# An antibody Fv against a Xanthobacter DUF982 protein

Our target was a DUF982 domain-containing protein from Xanthobacter.

Target sequence: MARHWQTPLSRQIWLPDGSTLSTLADCGRVLLRRFAAGQGGAELDAAFQALIGAAEACRPEDVAFAERKVRLFFRTRALL

Starting design, numbered sequentially along each chain: VH: QVQLQESGPGLVKPSETLSLTCTVSGFSVSDVPVHWVRQAPGKGLEWLGVINNDGGTYYNTPFTSRLTISVDTSKNQFSLKLSSVTAADTAVYYCARQHPREDDHWGQGTLVTVSS VL: EIVLTQSPDFQSVTPKEKVTITCRASQSVTSKLHWYQQKPDQSPKLLIKHATNLASGIPSRFSGSGSGTDFTLTINSLEAEDAATYYCQQTDKAPLTFGQGTKLEIK

Predicted structure:
Amino acid sequence: MARHWQTPLSRQIWLPDGSTLSTLADCGRVLLRRFAAGQGGAELDAAFQALIGAAEACRPEDVAFAERKVRLFFRTRALL
Amino acid sequence: QVQLQESGPGLVKPSETLSLTCTVSGFSVSDVPVHWVRQAPGKGLEWLGVINNDGGTYYNTPFTSRLTISVDTSKNQFSLKLSSVTAADTAVYYCARQHPREDDHWGQGTLVTVSS
Amino acid sequence: EIVLTQSPDFQSVTPKEKVTITCRASQSVTSKLHWYQQKPDQSPKLLIKHATNLASGIPSRFSGSGSGTDFTLTINSLEAEDAATYYCQQTDKAPLTFGQGTKLEIK
């Protein structure tokens, strides 16, 4: 299951500071390092759960769901 | 099936604007970003910038005031404009498609010479 | 800006020998390090994606290793057609950057 964290996203996410997110792991790292617990609310929690689910299940539909949740969270933070 | 081809004038005078077009086929412009990279004669590769599939751009720091990358989705074309050129801008210019899951595709490159 | 430093700049190599090219990043790029081959008058050609993944159609004599800041491209049993310039590129953070290149020549 941990090996699936390197699963590529279908489309890269480019953040305003120039960071590029290409894999599930990239998304998880940004969420963990840049948003402290309690700072993200329900959208952050949903994005984390979706990422964990996708990394464990290895199904294309779970990756797509995780991408959508991560992009939604970044939009709520004006990062997308 | 995926193809990219650069086109534009081979000679540009100093202080003028370099203008290039990248014509693409075999992929949707909404799928992947397109990058511009250049290579001065005998030198290495230099990344210029990217236009994302949503139209957003990011430019390399030395070029932020001179570079514009744009897309015309109806023509499947990407454009590069570099203003106020000098001899240092003489290079082969490439457009390239880089995808997180698929292999890269590069144009053949087009040489632009900046000379009086 | 993330600087990529390749070593060596130039190497003259006998066919069938093993070649090792290194790329060091000024800060971690995780595994977002890619290797390109460029022959004279040609566009760059992707060899290795994400440090270790061989691109389609690339011979198995090419391999990549490393993560973080230290990366290696290896060519096992060099062929004459492998004479080229090799570049590493990081895609972790814009501006995206290339190493300065390593030119391989055949003795």

The structures and outcomes here were predicted by computer rather than measured, so real binding may differ.

## The VH loops around the target's Trp14

We began in CDR-H1: if VH His35Trp was made, the binder was predicted to bind about equally well. The histidine had rested against the target's Trp14, while the larger tryptophan made no consistent contact. Losing that contact apparently cost little, and the starting design remained the running best.

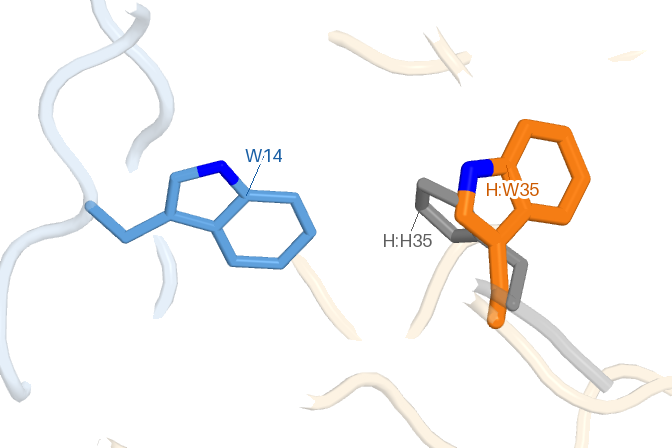
VH His35Trp beside target Trp14, with the old side chain gray, the new one orange and the target's residues blue. In every panel, a dashed line is a polar contact in that particular model; only those that persist from model to model count as bonds in the text.

What VH Asn53Glu did, basically, was boost predicted binding. In CDR-H2, the asparagine had only grazed the target's Arg11, whereas glutamate settled against it, plausibly helped by their opposite charges. VH Tyr58 also gained a hydrogen bond to the backbone of target Trp14. We carried this mutation forward.

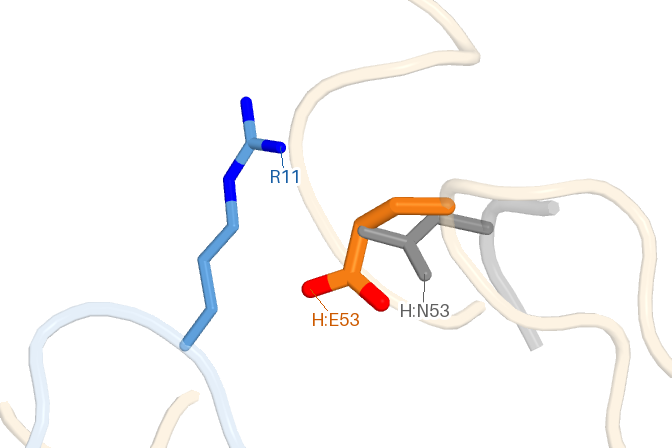
VH Asn53Glu beside target Arg11.

Next door, the VH Asn52Asp variant's modelled binding underperformed the running best. The asparagine had lain against target Trp14 and hydrogen-bonded to it. Aspartate has a similar shape but is charged and lacks the amide's hydrogen-bond donor. Either change might have mattered, but there was no reliable structure to check.

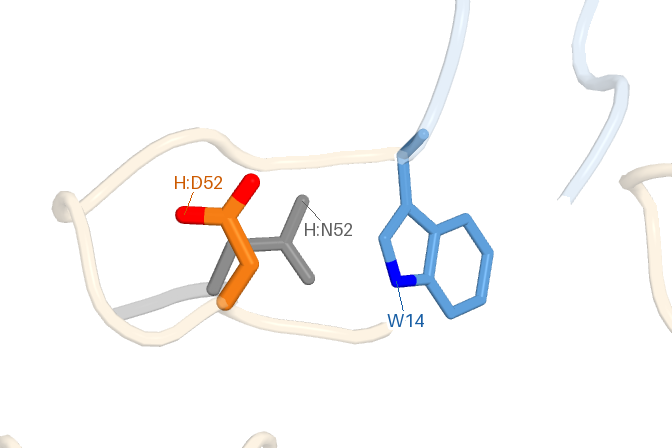
VH Asn52Asp beside target Trp14.

## CDR-H2 and CDR-L3 along the target's Trp14 to Ser19

Carrying VH Tyr58Leu, the binder formed a predicted interaction far weaker than that of the running best. This CDR-H2 tyrosine had covered the target's Trp14, Leu15 and Gly18, hydrogen-bonding to the backbone of the first two. The variant could not be placed with confidence, but branched leucine may have been a poor substitute for a flat ring.

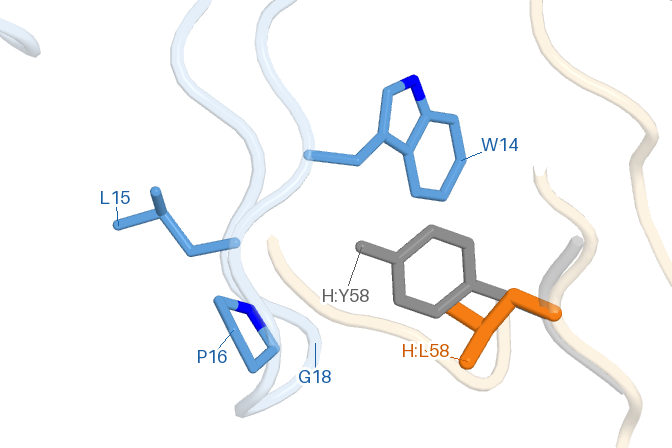
VH Tyr58Leu with target Trp14, Leu15, Pro16 and Gly18.

With VH Tyr58His in place, the target was expected to be engaged about as well as by the running best. Histidine lost both backbone hydrogen bonds, yet sat against target Trp14 and Pro16. That suggested an aromatic ring mattered more than those bonds. The running best was unchanged.

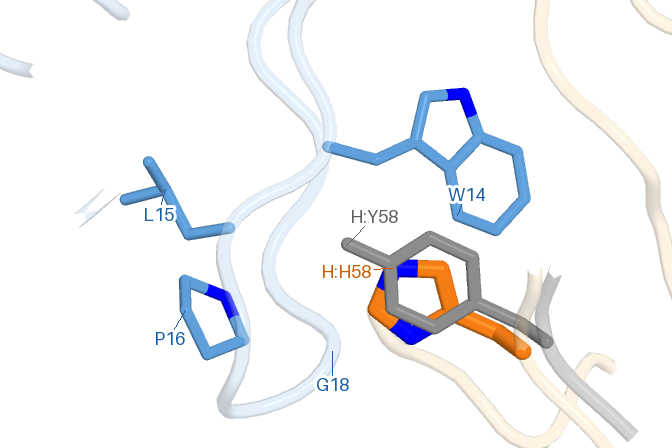
VH Tyr58His with target Trp14, Leu15, Pro16 and Gly18.

Over in CDR-L3, if VL Lys93Thr was made, the binder was predicted to bind worse. Lysine had leaned on target Ser19, whereas threonine, perhaps too short, merely brushed Gly18 and Ser19. VH Trp47 and VL Ala94 gained contact with target Trp14, but VH Tyr58 lost its hydrogen bond to that residue's backbone.

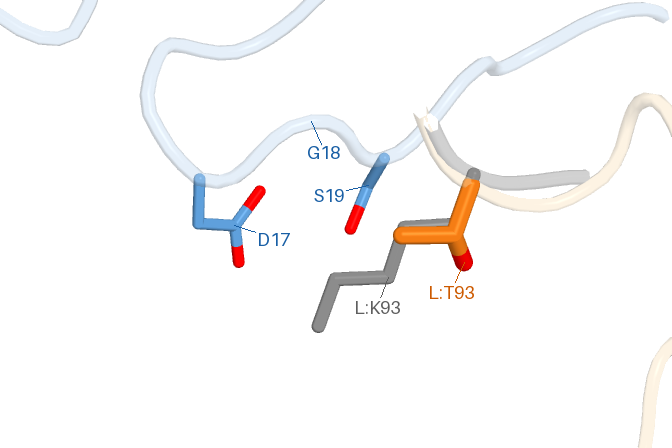
VL Lys93Thr with target Asp17, Gly18 and Ser19.

What VH Tyr58Phe did was improve computed binding. Removing the hydroxyl took away the backbone hydrogen bonds, and the contact with target Leu15 went too, but the ring stayed against target Trp14 and Gly18. This patch seemed to suit a nonpolar ring, although the contacts alone did not explain the gain. This became the running best.

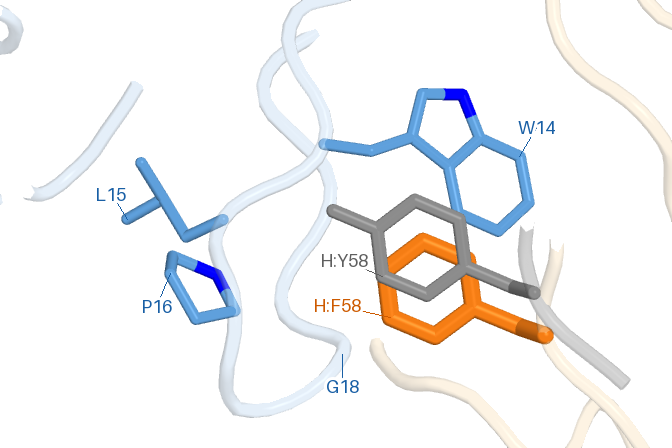
VH Tyr58Phe with target Trp14, Leu15, Pro16 and Gly18.

The VL Lys93Tyr variant's predicted binding fell far short of the running best. Lysine by now lay along the target's Asp17, Gly18 and Ser19, and with tyrosine no dependable complex emerged. A rigid, neutral ring may have been unable to stand in for a flexible, positive chain beside an acidic residue.

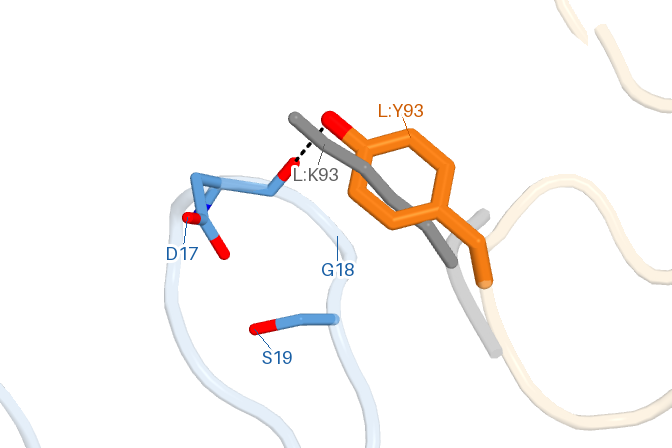
VL Lys93Tyr with target Asp17, Gly18 and Ser19.

Carrying VL Lys93Leu, the binder formed a modelled interaction far weaker than that of the running best. Its position on the target was uncertain, so we could not tell what replaced the contacts with target Asp17, Gly18 and Ser19. Hydrocarbon alone apparently did not supply what lysine offered.

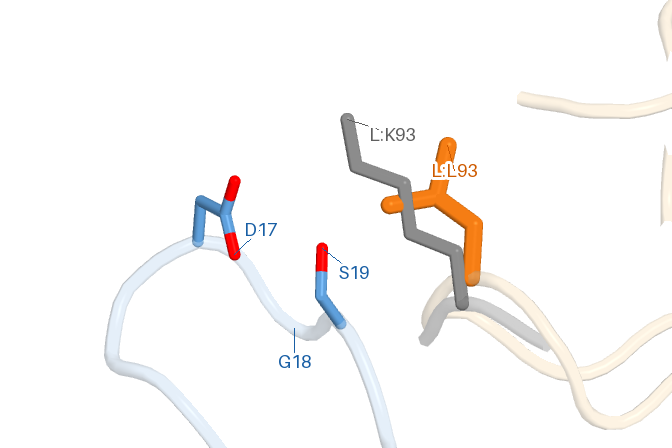
VL Lys93Leu, overlaid on the earlier design's pose, with target Asp17, Gly18 and Ser19.

With VH Phe58Gly + VL Lys93Gln in place, predicted engagement was far worse than for the running best. Glycine removed the ring from target Trp14 and Gly18, while glutamine removed the charge beside target Asp17. No trustworthy structure resulted, and we could not divide the loss between the two mutations.

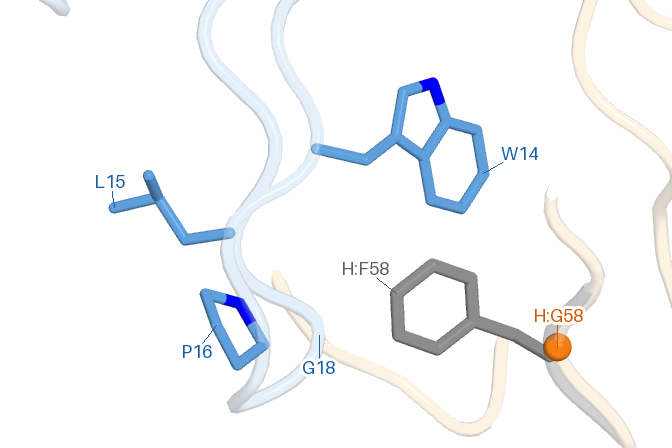
VH Phe58Gly, overlaid on the earlier design's pose, with target Trp14, Leu15, Pro16 and Gly18.

## CDR-H3 and CDR-H2 along the target's Pro8 to Gly18

If VH Pro100Ile was made, the binder was expected to bind better. In CDR-H3, proline had touched only target Gln12, while isoleucine also reached Leu9 and Arg11. VH Arg101 lost contact with target Ser10, but wider nonpolar packing against this loop probably outweighed that. We kept the isoleucine.

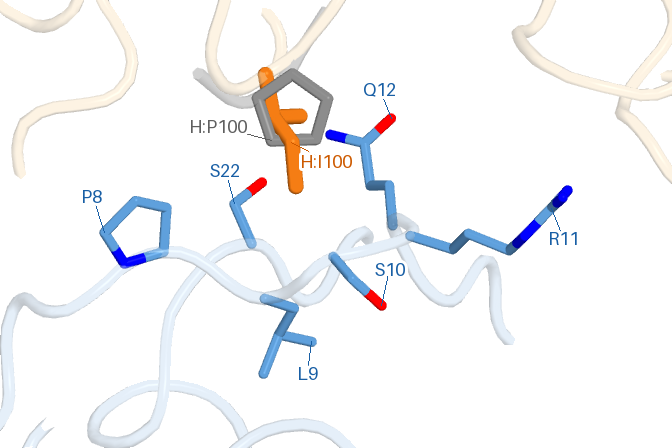
VH Pro100Ile with target Pro8, Leu9, Ser10, Arg11, Gln12 and Ser22.

What VH Phe58Glu did was sharply reduce predicted binding. Glutamate still met target Trp14 but no longer Gly18. Elsewhere, VL Ala94 gained contact with target Trp14, and VH Arg101 lost its hydrogen bond to the backbone of target Pro8. A carboxylate, costly to strip of water, likely fitted poorly where the ring had been.

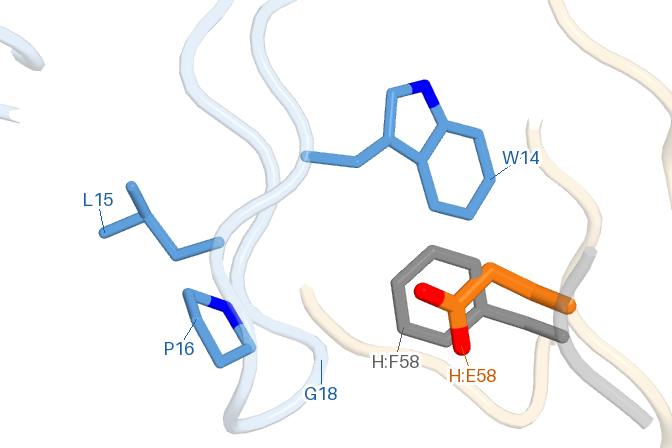
VH Phe58Glu with target Trp14, Leu15, Pro16 and Gly18.

## CDR-L1, CDR-L3 and CDR-H1

The VL Lys32Arg + VL Asp92Ser variant's computed binding greatly underperformed the running best. In CDR-L1, arginine kept lysine's hydrogen bonds to target Thr20 and its salt bridge with Asp26, and added a hydrogen bond and packing with Ser22. In CDR-L3, serine preserved the bonds from its own backbone to target Thr20. VL Lys93 lost touch with target Asp17, but these contacts hardly explained so large a drop.

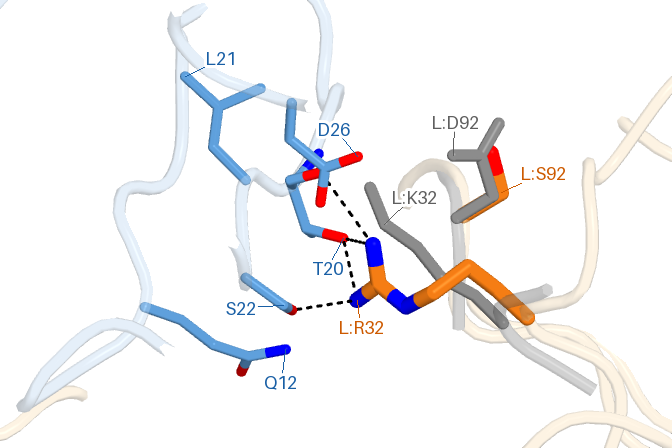
VL Lys32Arg + VL Asp92Ser with target Gln12, Thr20, Leu21, Ser22 and Asp26.

Carrying VH Ser30Trp, the binder formed a predicted interaction that roughly matched that of the running best. Neither residue at this CDR-H1 position made lasting contact with the target, so the extra bulk presumably had nothing to act on. The serine stayed.

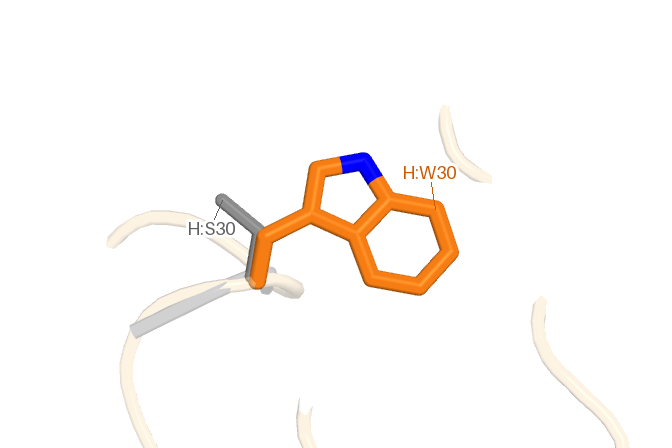
VH Ser30Trp, with no target residue near enough to be drawn.

With VL Lys32Arg alone in place, modelled engagement was far worse than for the running best. Arginine kept the salt bridge with target Asp26, but here it lost the hydrogen bonds to Thr20 and sat near the positive charge of Arg29. VL Lys93 also lost target Asp17 and Ser19. This mutation was thus enough for a large drop, and in both variants the bulkier arginine may have disturbed how VL sat.

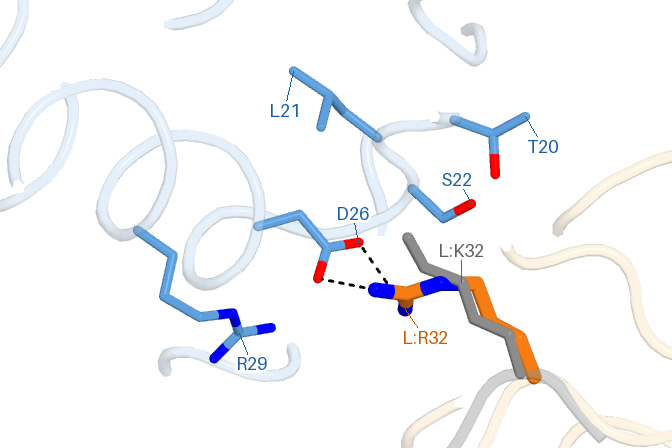
VL Lys32Arg with target Thr20, Leu21, Ser22, Asp26 and Arg29.

If VH Pro33Glu + VL Thr30Tyr was made, the binder was predicted to bind better. In CDR-H1, proline had made no stable contact, while glutamate nestled against target Gln12 and Trp14 and hydrogen-bonded to both. In CDR-L1, threonine had skimmed Arg29 on a target helix, while tyrosine lay against it and hydrogen-bonded to it and to Arg33.

Meanwhile, VH Asp54 gained a salt bridge with target Arg11, VL Lys32 lost one hydrogen bond to target Thr20, and VL Lys93 lost contact with target Gly18. Longer reach probably helped, but neither mutation was tried alone. We kept the pair.

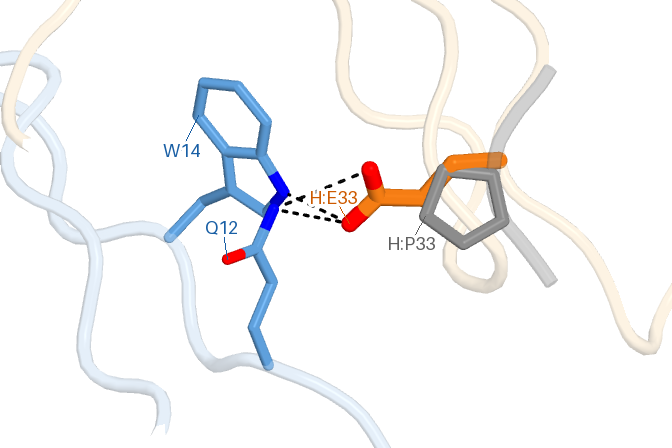
VH Pro33Glu with target Gln12 and Trp14.

## The whole interface

The overall best design carried VH Pro33Glu + VH Asn53Glu + VH Tyr58Phe + VH Pro100Ile + VL Thr30Tyr. It was predicted to bind far better than the start, with a confidently modelled interface.

Final design: VH: QVQLQESGPGLVKPSETLSLTCTVSGFSVSDVEVHWVRQAPGKGLEWLGVINEDGGTFYNTPFTSRLTISVDTSKNQFSLKLSSVTAADTAVYYCARQHIREDDHWGQGTLVTVSS VL: EIVLTQSPDFQSVTPKEKVTITCRASQSVYSKLHWYQQKPDQSPKLLIKHATNLASGIPSRFSGSGSGTDFTLTINSLEAEDAATYYCQQTDKAPLTFGQGTKLEIK

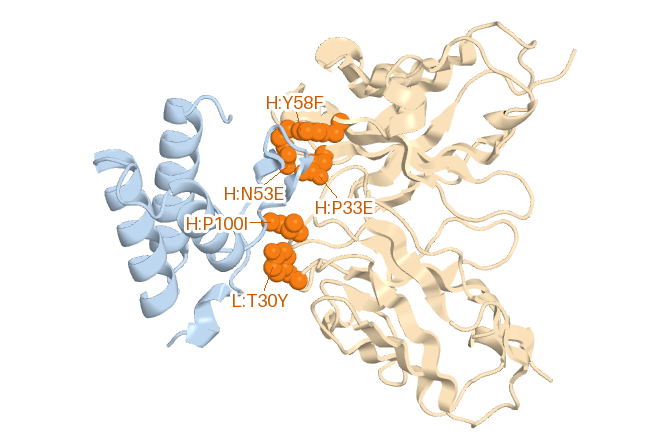
The final complex, with the target pale blue, the binder pale orange and the side chains that differ from the start as orange spheres.

So what did this target want? The predictions favored surrounding its Trp14, here with VH Glu33, His35, Val50, Asn52 and Phe58 and with VL Leu96. They preferred an aromatic ring at VH 58, phenylalanine most of those tried, and asparagine over aspartate at VH 52. Along the target's Pro8 to Gln12 loop, they favored nonpolar isoleucine at VH 100 and glutamate at VH 53, with VH Asp54 and Arg101 adding polar contacts.

On the VL side, the backbone of Thr91, Asp92 and Ala94 hydrogen-bonded to the target's strand at Gly18 and Thr20, and the predictions favored lysine at both VL 32 and VL 93, near target Asp26 and Asp17 respectively. They also favored the hydrogen-bonding side chains of VH Glu33 and VL Tyr30, taken as a pair.

Tryptophan at VH 30 or VH 35 brought no predicted gain. The changes to avoid, by these predictions, were a nonaromatic residue at VH 58, aspartate at VH 52, an uncharged replacement at VL 93, and even the seemingly conservative arginine at VL 32.